# Shaping a nanobody against a GreA/GreB C-terminal domain

The target is a bacterial protein containing a transcription elongation factor GreA/GreB C-terminal domain.

Target sequence: MNQKVQTKNNSNSTIKIGIPFTCKNSLGKNYTFTIVPEKDSDIYHNKISAYSALGKAILDKSIGEKTKVEAPGGKYEVKILKILNRYG

Starting nanobody (VHH): QVQLVESGGGLVQPGGSLRLSCVASGFISGSYYMNWFRQAPGKEREFVAGVILLAGFEYYADSVKGRFTVSRDDAKNTVYLQMNSLKPEDTGVYYCKRTSENGEYELWGQGTQVTVSS

A model of the two together, with the target as the first chain:
Amino acid sequence: MNQKVQTKNNSNSTIKIGIPFTCKNSLGKNYTFTIVPEKDSDIYHNKISAYSALGKAILDKSIGEKTKVEAPGGKYEVKILKILNRYG
Amino acid sequence: QVQLVESGGGLVQPGGSLRLSCVASGFISGSYYMNWFRQAPGKEREFVAGVILLAGFEYYADSVKGRFTVSRDDAKNTVYLQMNSLKPEDTGVYYCKRTSENGEYELWGQGTQVTVSS
């Protein structure tokens, strides 16, 4: 029932460690990830390291933003769709 | 001692399709990304498409988006590149590359030739 920690403006909502989010690739396919500390990385369960190229590119980005990921595996875009609230 | 082996290249007319395969021949540890690159004669190798292997996150260069699709068969340790609506500018040697999460390990295949011409 906590009320004053919420972000009332979705334009200011940003991707944070531990908070699940959805994104899409350039073909519109949806994915769900959570950025975590490196020690908790588990790509099999969609937990990506904050130090990975994808994690670095997305951390602190806003809903609706497109960002370029310059990964060792290649360069690509990802679009942030929404932040999944742990309340529900 | 470990090699990636591409196959499926060939000669095809504009508008045609090809399916490339990339299979690992041996033990591979630490693979995180699988990417396809291509190199046309006299040009630098360029990124085409890829996937974060376990997550299934696919990504594409703008020049192939909507025409090429990456897929994988984990039981066969194989990644595919389905190439549709091929154009002469898609001509080149196609390479697969596997890379660790932080880029400390990478492994290239030897390449397979794709030629799109009348």

Numbering runs sequentially along each chain, not by an antibody scheme. All structures and binding effects here are computed rather than measured, and they may be mistaken.

On the target, the site includes a strand surface carrying N25, Y31, F33, Y76 and V78, a loop bearing I43, and a turn at P72 and G73. The nanobody's CDR2 lies along the strands and reaches that isoleucine, while CDR1 and CDR3 meet the turn. Each step changes the nanobody and is compared with the baseline, the best design so far.

## The binder's loops around target I43 and P72

Step 1 pairs Y32→W in CDR1 with N102→P in CDR3, and it comes out behind in the prediction. Binder Y32 rests against target I43, while binder N102 only grazes target P72. The variant cannot be placed reliably, so its contacts are unknown. Tryptophan adds bulk and proline restricts the backbone, and either could be responsible.

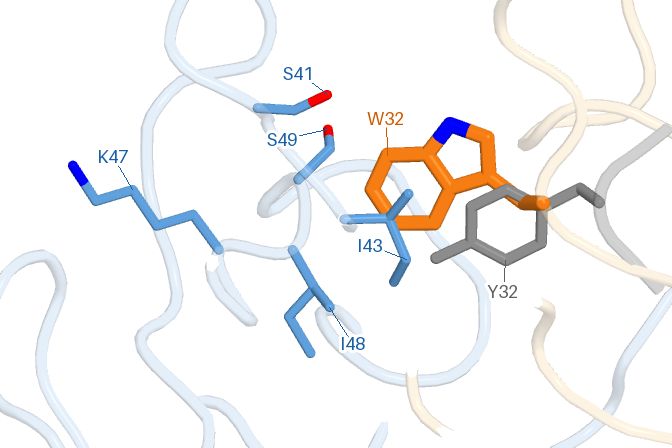
Y32→W near target I43, K47 and I48, with the old side chain gray, the new one orange and target residues blue. These views use one predicted model apiece and draw its polar contacts as dashes; some don't hold up in repeat predictions, and the text doesn't count them.

Step 2 makes A55→T in CDR2, which comes out behind. The alanine's methyl group sits against target F33 and I43, and with threonine the model finds no dependable arrangement. A branched side chain may be hard to accommodate in the loop as it stands.

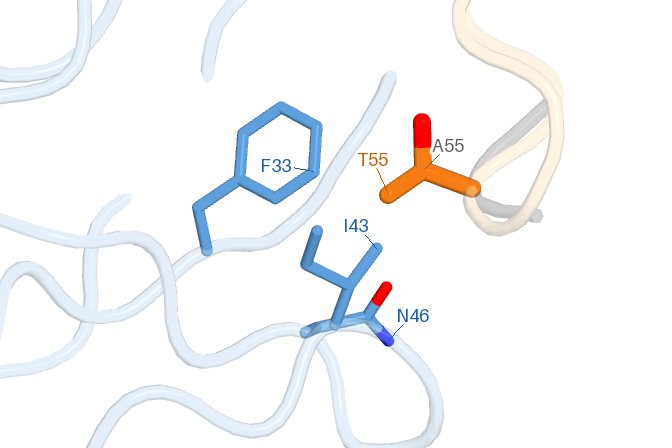
A55→T beside target F33, I43 and N46.

With Y33→H in CDR1, step 3 falls behind in the prediction. The tyrosine covers target A71 and P72, whereas the histidine variant has no clear placement. Aromatic rings often stack well on proline, and the smaller, more polar histidine probably makes a poorer cover for this nonpolar spot.

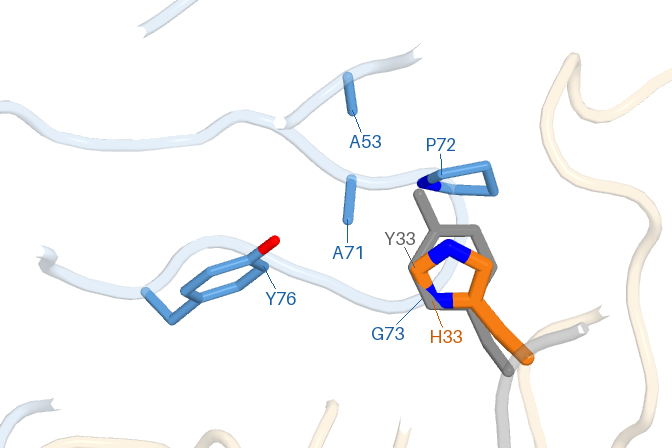
Y33→H near target A71, P72 and G73.

## CDR2 along the target's strands

Step 4 combines G56→L and Y59→G, both in CDR2, and comes out far behind. In the baseline, binder G56 makes a backbone hydrogen bond to target Y31, and binder Y59 leans on target Y76. The variant's position is uncertain. Leucine could crowd a close backbone approach, and glycine removes an aromatic contact, but the two effects cannot be separated.

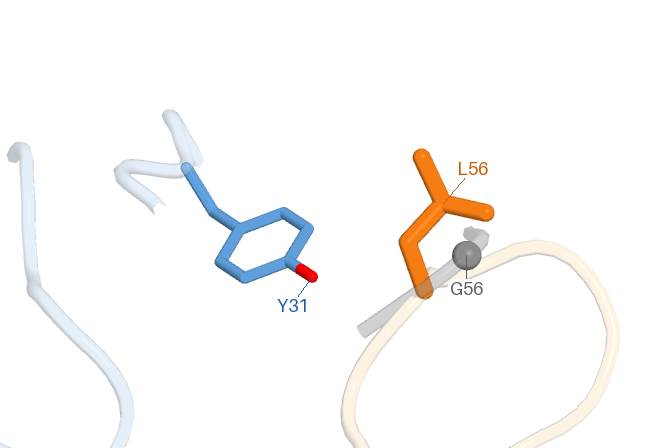
G56→L next to target Y31.

In step 5, the CDR2 changes F57→V and Y59→E leave the design far behind in the prediction. Binder F57 spreads across target N25, Y31, F33, Y76 and V78, with binder Y59 also meeting that Y76. No trustworthy complex emerges. Trading both rings for a short branch and a charge plausibly leaves this largely hydrophobic surface poorly covered.

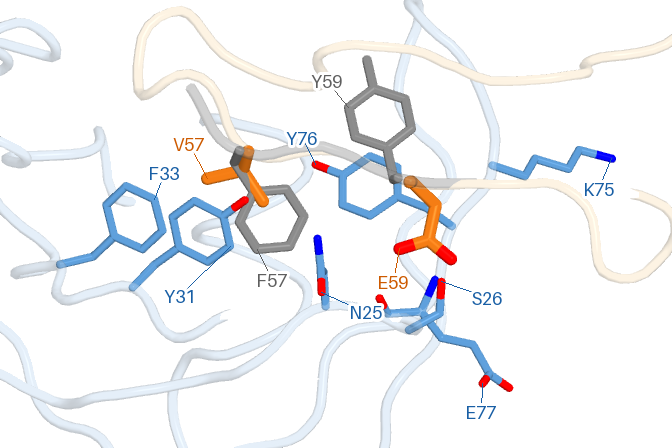
F57→V and Y59→E, laid onto the earlier design's pose, near target N25, Y31, F33 and Y76.

Step 6 brings N35→L in CDR1 together with F57→Y in CDR2, and the pair comes out ahead. Binder residue 35 moves its contact from target G73 to P72. The new tyrosine keeps the old ring's partners except, in this model, target V78. Elsewhere, binder Y59 reaches target A71 and hydrogen-bonds to the P72 backbone, and binder E101 bonds to the backbone of target A53, while binder Y32 leaves target I43. The added hydrogen bonds may explain the gain, though neither change can claim it alone. Both enter the baseline.

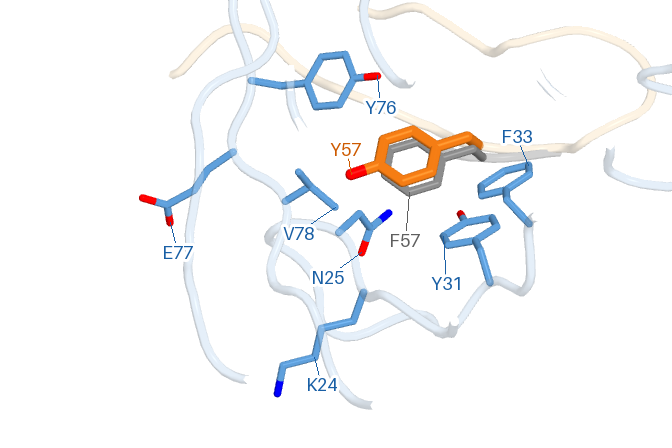
F57→Y among target N25, Y31, F33, Y76, E77 and V78.

## The tip of CDR2 beside target I43 and Y44

Step 7 tries A55→T on this new baseline, and the prediction puts it behind. The alanine still touches target F33 and I43, and the threonine variant again lacks a reliable placement. The changes at binder positions 35 and 57 apparently do not help this loop accept it.

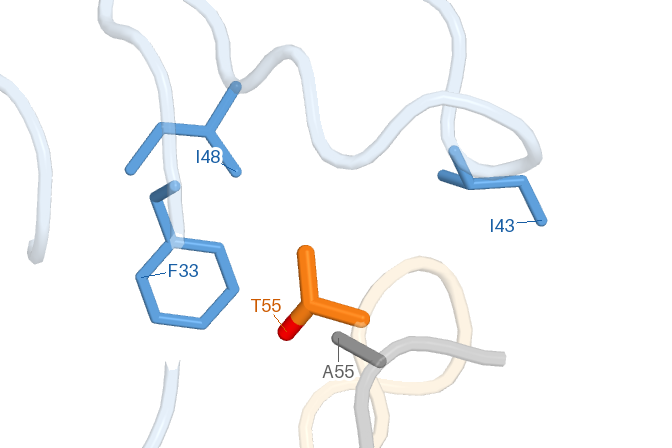
A55→T near target F33, I43 and I48.

A55→M, in step 8, comes out far behind. Methionine is hydrophobic and might seem suited to the alanine's partners, target F33 and I43, yet the model cannot settle on a complex. Its length probably exceeds the room available here.

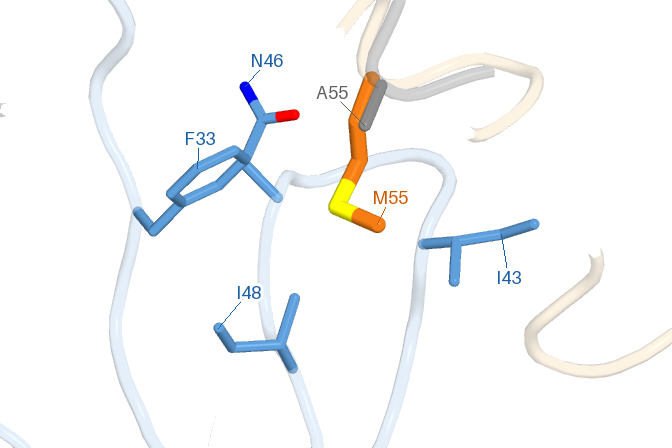
A55→M near target F33, I43, N46 and I48.

Step 9 makes L54→G in CDR2 and comes out ahead in the prediction. The binder's leucine presses on target I43, whereas glycine only brushes I43 and Y44. Binder Y32 regains target I43, and binder A55 loses it. Giving up a hydrophobic contact can pay if it lets a loop sit more comfortably, and glycine's backbone freedom may do that here. G54 joins the baseline.

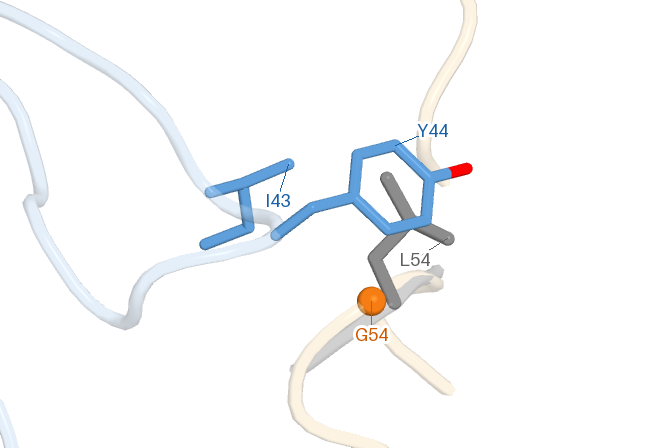
L54→G beside target I43 and Y44.

Next door in CDR2, L53→D puts step 10 behind. The leucine has only glancing contact with target I43 and Y44. Aspartate forms a hydrogen bond to that Y44, but binder Y32 loses its hold on target I43. The new bond may not repay the lost packing and the cost of drawing a charge partly out of water.

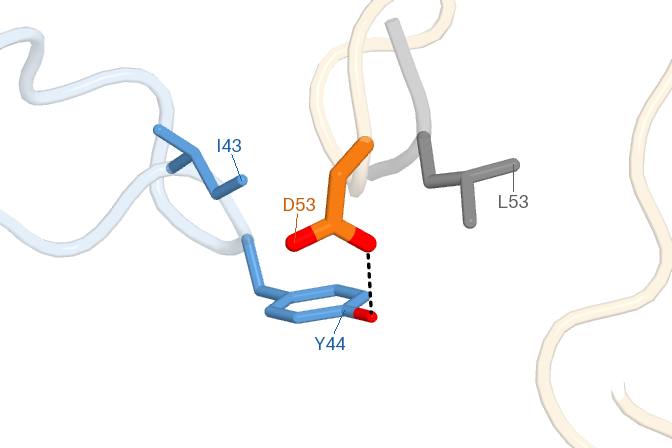
L53→D beside target I43 and Y44.

## The target's aromatic patch and P72 turn

Step 11 joins Y33→P in CDR1 with Y57→F in CDR2, and it comes out far behind. In the baseline, binder Y33 covers target P72, and binder Y57 spans the strand surface, now including target V78. The variant yields no credible placement. Since phenylalanine at 57 is compatible with the starting complex, suspicion falls on the proline, which removes a ring and constrains CDR1, but this step does not isolate it.

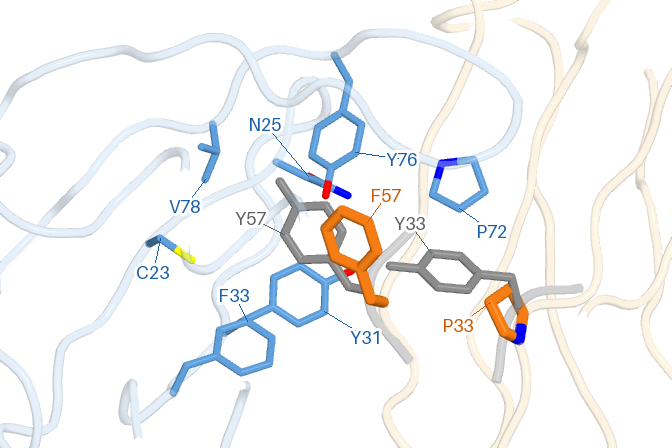
Y57→F and Y33→P, laid onto the earlier design's pose, near target Y31, F33, P72 and Y76.

The prediction places step 12, L35→F in CDR1 with E101→K in CDR3, far behind. Phenylalanine adds target G73 to the leucine's contact with P72. The glutamate touches target S52 and A53 and hydrogen-bonds to the A53 backbone, while lysine instead meets target S49 and forms a salt bridge with target E38. The whole binder shifts, and its Y59 loses target A71 and the bond to P72. The new salt bridge seems too little to offset this rearrangement, which either change could drive.

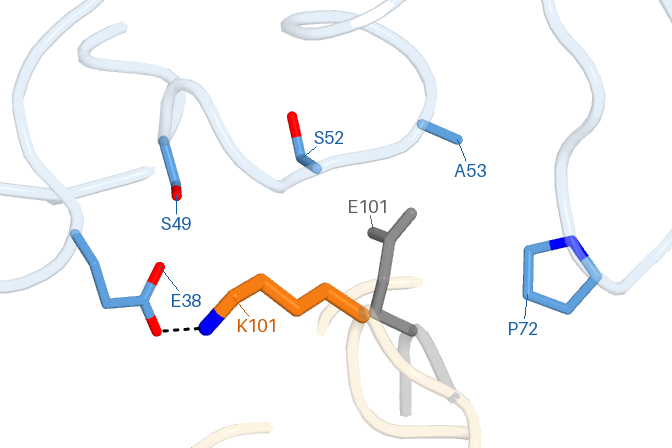
E101→K among target E38, S49, S52 and A53.

Step 13 makes A55→F and Y57→A in CDR2, coming out far behind. Where alanine at 55 touches only target F33, phenylalanine also reaches the target's Y31 and L54. Alanine at 57, however, gives up the tyrosine's broad footprint and just skims target N25. Binder G56 loses its backbone hydrogen bond to target Y31, binder E58 loses its bond to target N25, and binder I52 leaves target I43. A ring at 55 appears unable to stand in for one at 57 while keeping CDR2 aligned.

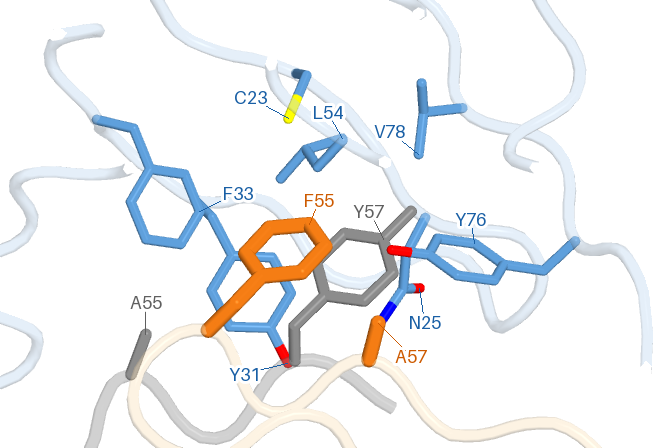
Y57→A and A55→F near target N25, Y31, F33, L54 and Y76.

## Close contacts with the target's loops

Step 14 applies A55→T to the current baseline, and it comes out ahead in the prediction. Threonine keeps the alanine's contact with target F33 and restores the one with target I43, so it is carried forward. The only sequence difference from step 7 is glycine in place of leucine at binder position 54. That neighbor probably supplies the room or flexibility threonine needs, showing how a change's value can depend on its surroundings.

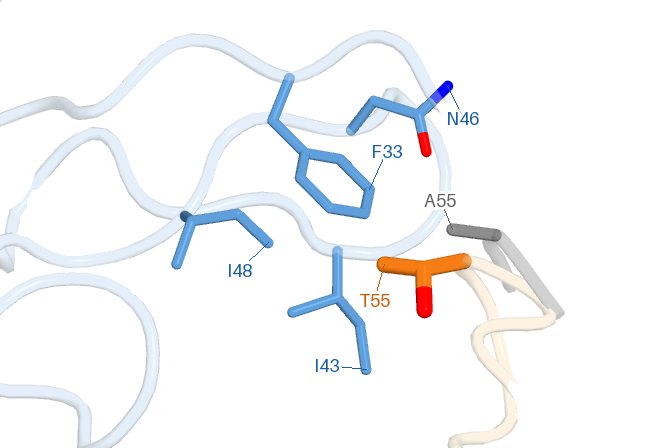
A55→T among target F33, I43, N46 and I48.

G54→S in CDR2 leaves step 15 behind. Glycine lightly touches target I43 and Y44, while serine makes no lasting target contact. Binder T55 gains target I48 and binder Y57 gains target L54, but binder Y32 and T55 both lose target I43. Even a small side chain seems to reshape the loop, which fits glycine's earlier advantage over leucine.

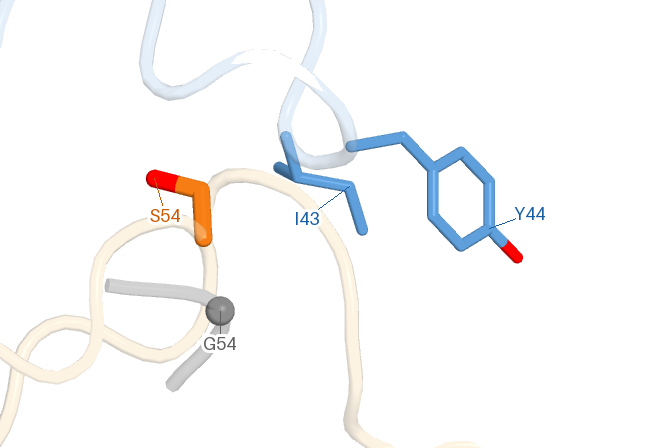
G54→S beside target I43 and Y44.

Step 16 couples L35→N in CDR1 with T99→I in CDR3, and the design comes out ahead. The restored asparagine trades leucine's contact with target P72 for contact with G73 and a hydrogen bond to its backbone. Isoleucine meets target P72 as threonine does, but with a wholly nonpolar side chain. Binder Y33 regains target A71, while the binder's framework F47 leaves target G73, and binder Y59 loses target A71 and its bond to P72. A polar partner for the turn's backbone and a hydrophobic one for its proline make chemical sense, though their contributions are not separated. Both changes are kept.

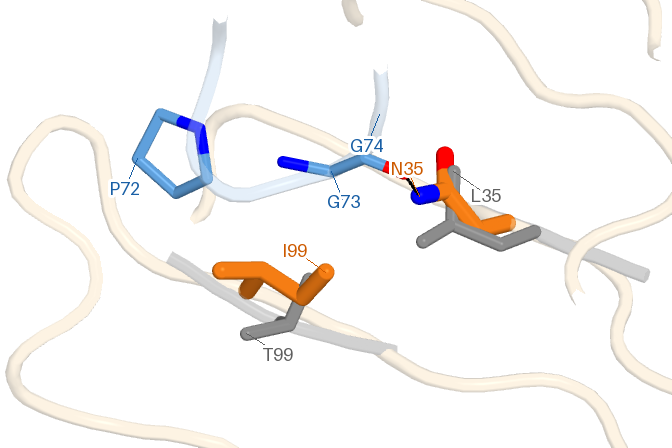
L35→N and T99→I at target P72, G73 and G74.

## What this target wants from a binder

The best design comes from step 16 and carries L54→G, A55→T, F57→Y and T99→I. It comes out far ahead of the start in the prediction, with a confidently modelled interface.

Final nanobody: QVQLVESGGGLVQPGGSLRLSCVASGFISGSYYMNWFRQAPGKEREFVAGVILGTGYEYYADSVKGRFTVSRDDAKNTVYLQMNSLKPEDTGVYYCKRISENGEYELWGQGTQVTVSS

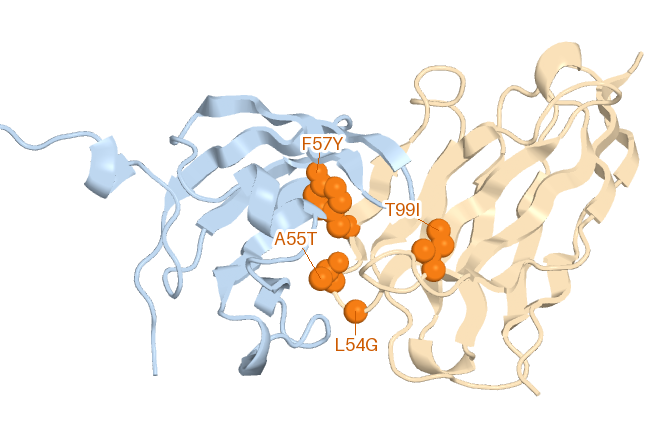
The whole final complex, with the target pale blue, the binder pale orange and side chains that differ from the start as orange spheres.

Along the target's strands, the predictions favor an aromatic ring at binder position 57. The final tyrosine covers target N25, Y31, F33, Y76 and V78 and hydrogen-bonds to the E77 backbone. Beside it, binder G56 and E58 supply backbone hydrogen bonds, E58 forms a salt bridge with target K29, and binder Y59 rests on target Y76.

Near target I43, they favor binder G54 together with T55, which touches target F33 and I43 and makes a backbone-to-backbone hydrogen bond with the latter. Binder Y32 adds packing on the same isoleucine. At the target's P72 turn, they favor binder Y33 and I99 against the proline, with binder N35 bonding to the G73 backbone. Binder E101 stays beside target S52.

The predictions argue against histidine at binder position 33, aspartate at 53 and leucine or serine at 54. With leucine at 54, they also disfavor threonine or methionine at 55. Removing the rings at 57 or 59 and reversing the charge at 101 look risky too, although those changes are only tested alongside others.